A methionine on one of the target's helices sits in the middle of this site, with side chains from two binder helices gathered around it. The target is a methyl-accepting chemotaxis sensory transducer from Comamonadaceae, and the binder is a 94-residue minibinder. All structures and outcomes here are computed, and none has experimental support.

Target: MTAVVKEIRLGWSLEVSHLKHQIQAAASWKPETAALRRDLEIMAEVGNEVFGEGTHWIEERTVPTKPE

Starting binder: EEEESEEEYEEELDEMIEEFKDLVETIIEHLPAHYPDPSDRLYDILKDLVEEAKEEMFNPEVFEKIQKKREELLDIYKEFFRERKEELEEAEEQ

Structure prediction before any mutation:
Amino acid sequence: MTAVVKEIRLGWSLEVSHLKHQIQAAASWKPETAALRRDLEIMAEVGNEVFGEGTHWIEERTVPTKPE
Amino acid sequence: EEEESEEEYEEELDEMIEEFKDLVETIIEHLPAHYPDPSDRLYDILKDLVEEAKEEMFNPEVFEKIQKKREELLDIYKEFFRERKEELEEAEEQ
């Protein structure tokens, strides 16, 4: 059985990046926890209120667990 | 004292501190870096939280304090973006 870690990040549209004078369209990947997911969902809702619906979302990925 | 519980508290506290750091970093990465930067304010909040958590390690009440600090971060984020919304609306009217 291969252990995996779910990662999560806030993403936003290229239009939002341009309004913020940035090229980056997503935050860095972070390990998913229930608390972080809830917080990012709130951030996405606020971003959608400010910049328009569908401009912010949550991205997920799965990576293999690494030895530390 | 509850020695068998200390390791569980340390692991849970470490996880919550890391979650808090991850939230701070996400907020900073979303905010414009070149504007008079609110990131200094956010980093100060993180620094103060980490210092308080270390001073109160093994106190269950620290978990509630961390959760309140997360709510404060989200409130700052909301206030910042509402001010930005007003600026964007003024620009559209031109």

That methionine is target M43. Each round makes swaps in the working design, meaning the best binder so far, and is judged against it.

Round 1 swaps R to F at position 70 and K to S at position 85, both in binder helix 3. R70 forms a salt bridge with target D39 and hydrogen-bonds to the backbone of target A35, while K85 rests on target V50. The variant is predicted to bind far less avidly, and no reliable pose emerges. Phenylalanine cannot replace arginine's polar bonds and serine has little reach, so either could be responsible.

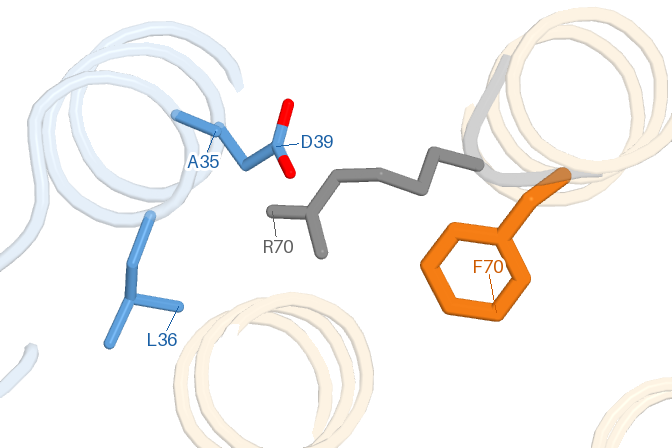
R to F at position 70, overlaid on the earlier pose near target A35, L36 and D39, with the old side chain gray, the new one orange and target residues blue. In every panel, a dashed line is a polar contact in that particular model; some don't hold up in repeat predictions, and the text doesn't count them.

Round 2 swaps T to Y at position 26, in helix 1, and Y to N at position 77, in helix 3. T26 nestles against target A27, L40 and M43; Y77 covers target M43 and V46 and hydrogen-bonds to the M43 backbone. With both made, predicted recognition deteriorates sharply, leaving no dependable placement. Tyrosine may crowd a snug spot, while asparagine offers little nonpolar surface.

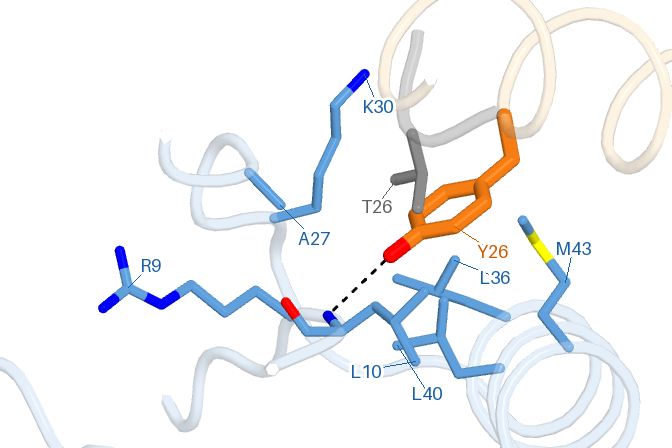
T to Y at position 26, with target A27, L40 and M43.

Round 3 swaps R to D at position 70 and K to R at position 85, the residues facing target D39 and V50. The working design is expected to remain much the better binder, and the variant finds no convincing pose. I suspect the aspartate, which would put a negative charge near target D39, but the swaps are not separated.

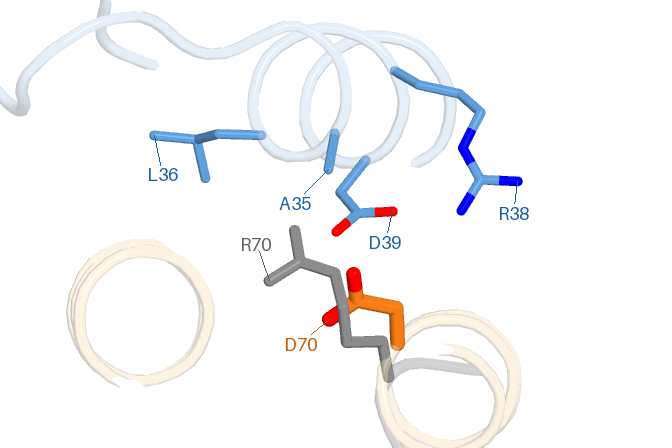
R to D at position 70, overlaid on the earlier pose near target R38 and D39.

Round 4 swaps E to K at position 29, in helix 1. E29 lies against target loop residues A27 and S28, hydrogen-bonding to both the side chain and backbone of S28. The variant is modelled as associating far less readily, with no trustworthy pose. Lysine cannot accept hydrogen bonds as a carboxylate does, which probably costs the hold on this loop.

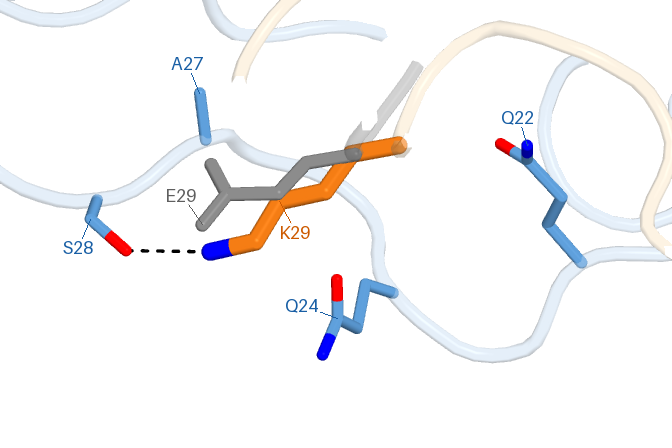
E to K at position 29, beside target A27 and S28.

Round 5 swaps Y to L at position 77, the residue covering target M43 and V46. Following this, predicted binding is weaker. Leucine still touches both, but the hydrogen bond to the M43 backbone disappears and the pose shifts, with binder E19 leaving target T33 for a salt bridge with target R38. The tyrosine's hydroxyl and longer reach seem to help set the binder's position.

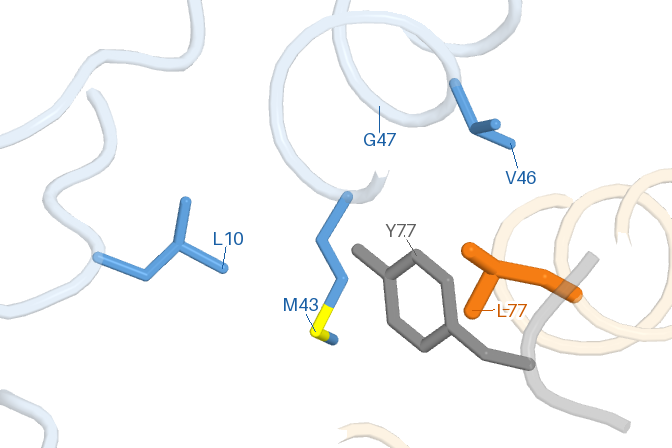
Y to L at position 77, with target M43 and V46.

Round 6 swaps L to G at position 23 and E to L at position 25, both in helix 1. L23 leans on target D39, and E25 forms a salt bridge with target K30. This variant is likely to bind far less avidly, and it has no settled pose. Glycine removes packing and tends to loosen helices, while leucine gives up the charge pair; both may contribute.

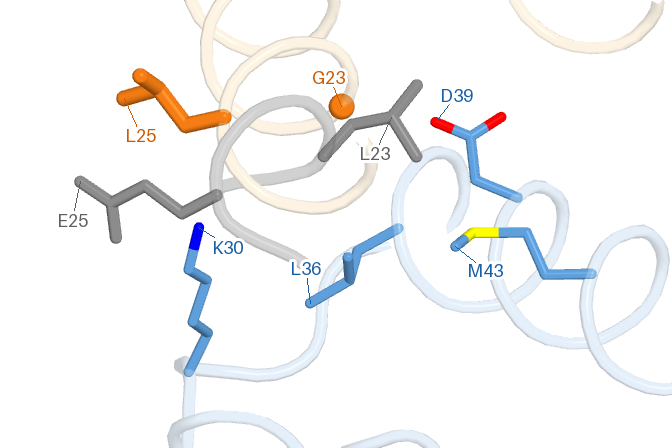
L to G at position 23 and E to L at position 25, near target K30 and D39.

Round 7 swaps E to P at position 6, in helix 1, and F to P at position 81, in helix 3. E6 has no lasting target contact, whereas F81 sits against target G47, V50 and F51. Recognition is predicted to fall steeply, with no credible pose. Proline lacks the backbone NH that a helix uses, and at 81 it also removes a ring from a hydrophobic patch, making that the likelier cause.

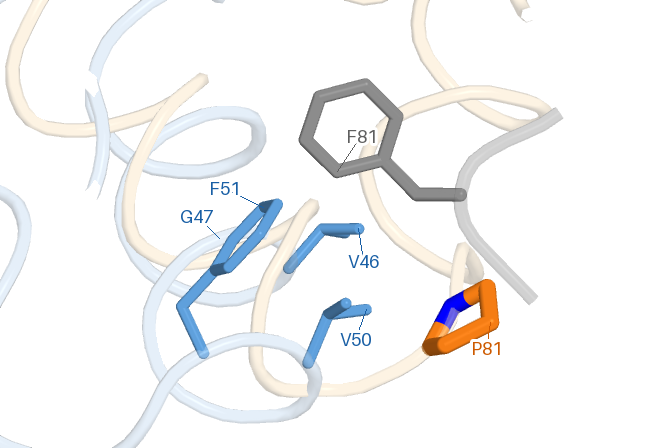
F to P at position 81, overlaid on the earlier pose near target G47, V50 and F51.

Round 8 swaps E to S at position 29 and R to Y at position 70, which bond to target S28 and D39 respectively. The prediction leaves the working design far ahead and cannot place the variant reliably. Both newcomers can hydrogen-bond, but serine may be too short and tyrosine has no positive charge.

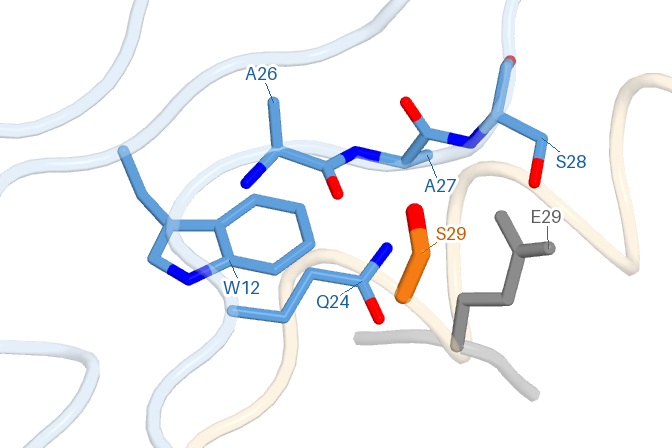
E to S at position 29, overlaid on the earlier pose near target A27 and S28.

Round 9 swaps K to R at position 78 and R to Y at position 84, both in helix 3. K78 touches target V46, and R84 hydrogen-bonds to the backbone of target L19. The variant is predicted to associate far more readily and becomes the working design.

R78 keeps the V46 contact, while Y84 keeps the L19 bond and adds packing against target K20. Binder F81 now reaches K20 too, and binder A33 forms a backbone-to-backbone hydrogen bond with it, although the F81 contact with target G47 and the binder L88 contact with target F51 are lost. A neutral ring plausibly suits the lysine's hydrocarbon stem better than another positive side chain does, but the credit belongs to the pair.

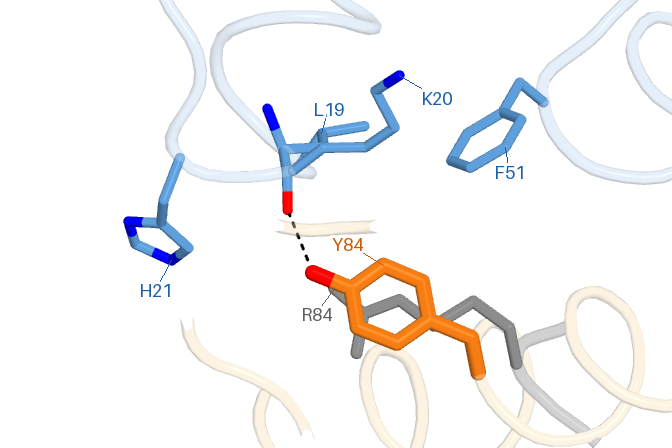
R to Y at position 84, with target L19 and K20.

Round 10 swaps E to W at position 19, in helix 1, and R to H at position 70. E19 hydrogen-bonds to target T33, and R70 pairs with target D39. Afterwards, modelled binding is much weaker. W19 lies on target A35 and L36, and both new residues hydrogen-bond to D39, but the T33 bond and the salt bridge are gone. The new contacts apparently fail to make up for those losses.

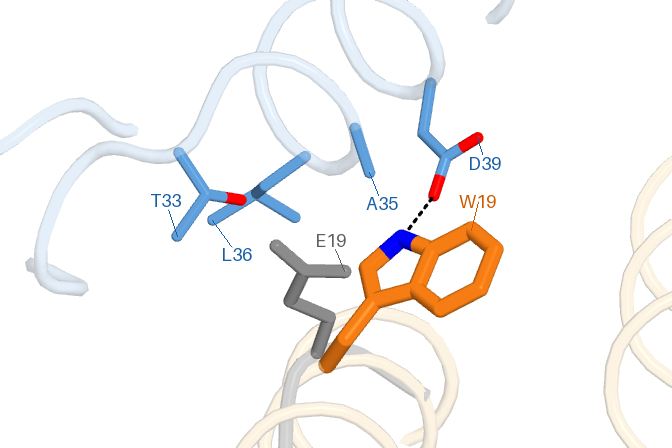
E to W at position 19, with target T33, A35, L36 and D39.

Round 11 swaps P to D at position 32, in the binder loop following helix 1, where P32 packs against target K20. The variant is likely to bind far less avidly. D32 only grazes target L19, and binder H30 loses its hydrogen bonds to K20, though binder A33 finds new contacts with target W12 and H18. An acid near a lysine sounds attractive, but proline's rigidity probably matters more for keeping this loop aligned.

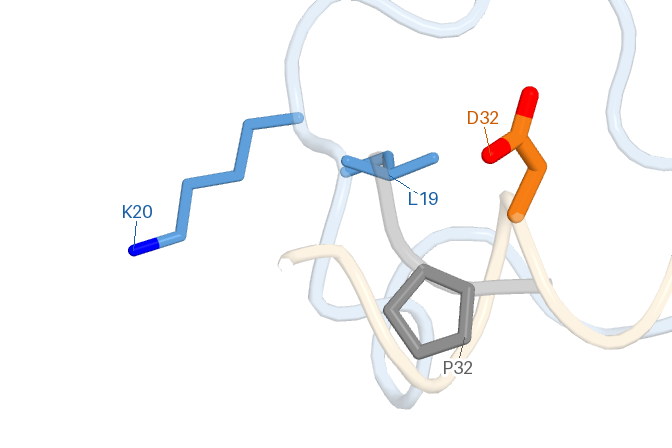
P to D at position 32, near target L19 and K20.

Round 12 swaps I to P at position 27, a helix 1 residue resting on target M43. Predicted recognition deteriorates badly, and no firm pose remains. Proline likely both distorts the helix and takes away nonpolar cover from the methionine.

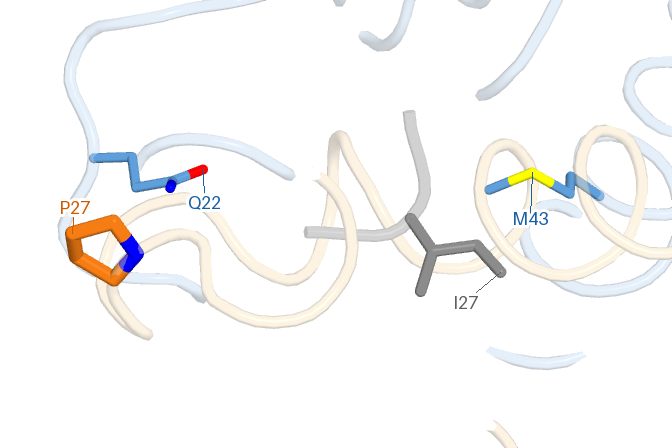
I to P at position 27, overlaid on the earlier pose near target Q22 and M43.

Round 13 swaps E to A at position 19 and L to E at position 88, in helix 3. Binder E19 bonds to target T33, and L88 now packs against target L19. The working design is expected to stay far stronger. Both replacements merely brush the target, and the bond between binder A33 and target K20 is lost, along with the salt bridges to target K30 from E25 and to target E49 from R82. Binder E29 picks up K30, but the swaps seem to loosen both ends of the interface.

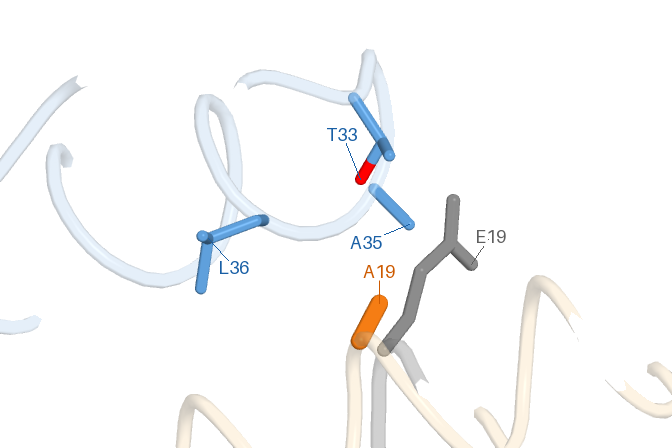
E to A at position 19, with target T33, A35 and L36.

Round 14 swaps R to H at position 82, the helix 3 residue paired with target E49. The variant is modelled as associating about as readily, so the working design keeps R82. H82 rests on target E49 and V50, while binder R78 takes over the salt bridge, which may explain the even result.

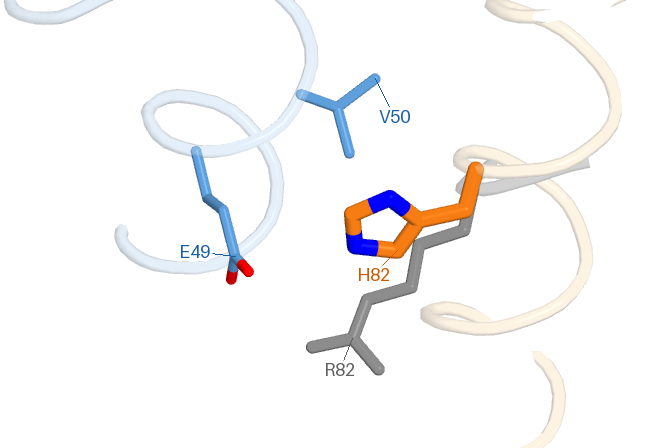
R to H at position 82, with target E49 and V50.

Round 15 swaps L to N at position 23 and R to N at position 70, both of which contact target D39. Predicted binding becomes much weaker, without a dependable pose. The asparagines give up nonpolar packing and positive charge together, and either loss could matter.

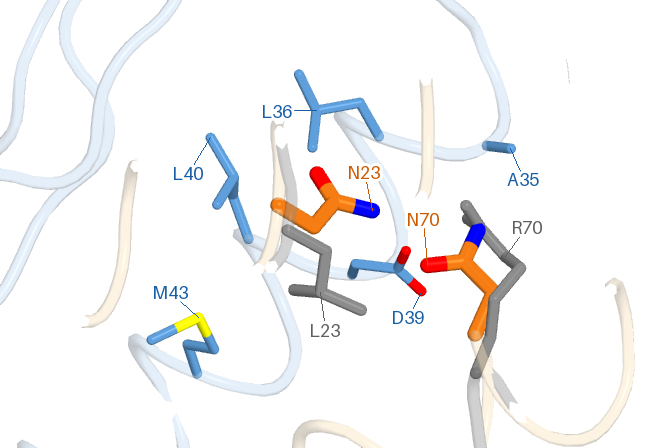
L to N at position 23 and R to N at position 70, overlaid on the earlier pose around target D39.

Round 16 swaps E to T at position 29, the hydrogen-bond partner of target S28. The variant is likely to bind far less avidly and cannot be placed with confidence. Taken with the lysine and serine variants, this suggests that the loop needs glutamate's combination of reach and hydrogen-bond acceptors.

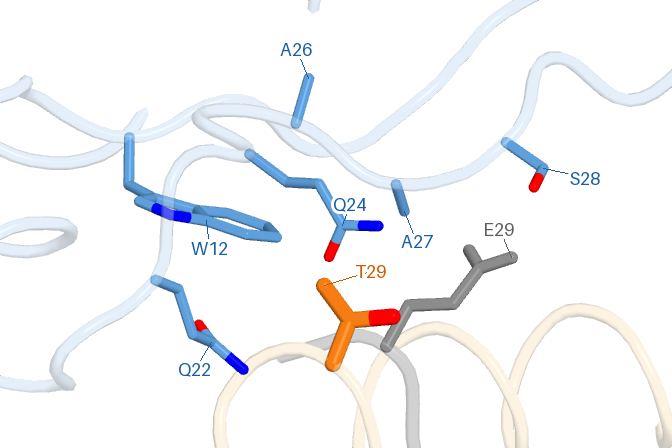
E to T at position 29, near target A27 and S28.

Round 17 swaps E to K at position 15, a helix 1 residue that only skims target T33. Recognition is predicted to improve, and the swap is kept. K15 likewise just skims T33, so the contacts do not explain the gain.

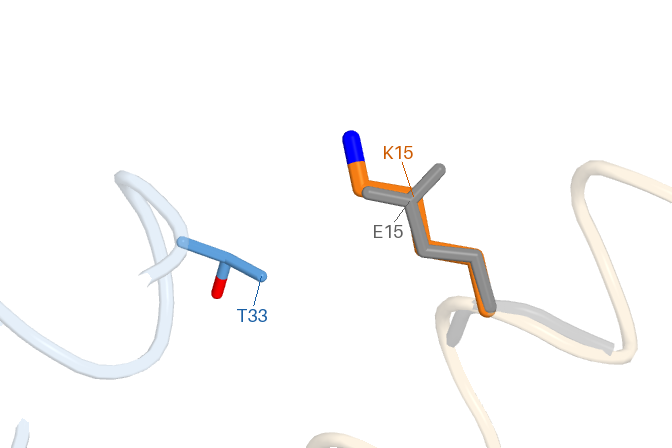
E to K at position 15, near target T33.

The best design overall carries E to K at position 15, K to R at position 78 and R to Y at position 84. It has a confidently modelled interface and is predicted to bind far better than the start.

Final binder: EEEESEEEYEEELDKMIEEFKDLVETIIEHLPAHYPDPSDRLYDILKDLVEEAKEEMFNPEVFEKIQKKREELLDIYREFFREYKEELEEAEEQ

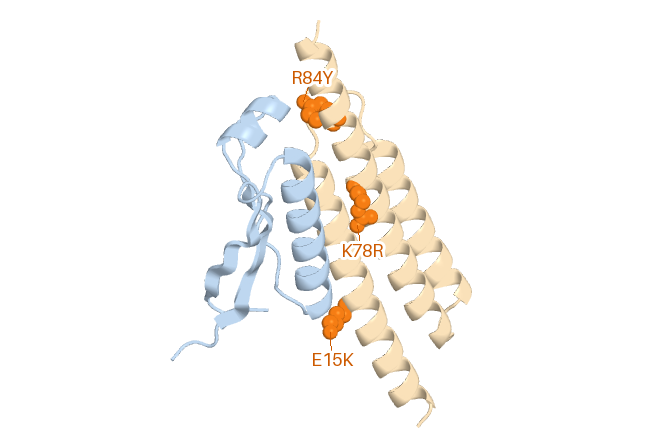
The whole final complex, with the target pale blue, the binder pale orange and the side chains that differ from the start as orange spheres.

For this target, the predictions favor nonpolar cover over its M43, V46, V50 and F51, supplied by binder T26, I27, Y77 and F81, with tyrosine preferred to leucine at 77 for its likely anchoring to the backbone. Around target K20, they favor a rigid P32 in the loop carrying binder H30 and A33, plus Y84, tested only together with R78.

Among the polar contacts, glutamate at binder position 29, facing target S28, has the clearest support. Binder R70 facing target D39 and E19 facing target T33 also look worth keeping, though they were only changed in pairs. At the edges, position 82 tolerates histidine and position 15 prefers lysine to glutamate. The predictions argue against prolines within the contacting helices, an acid at position 32, and trading away the charged side chains that bond to target S28 and D39.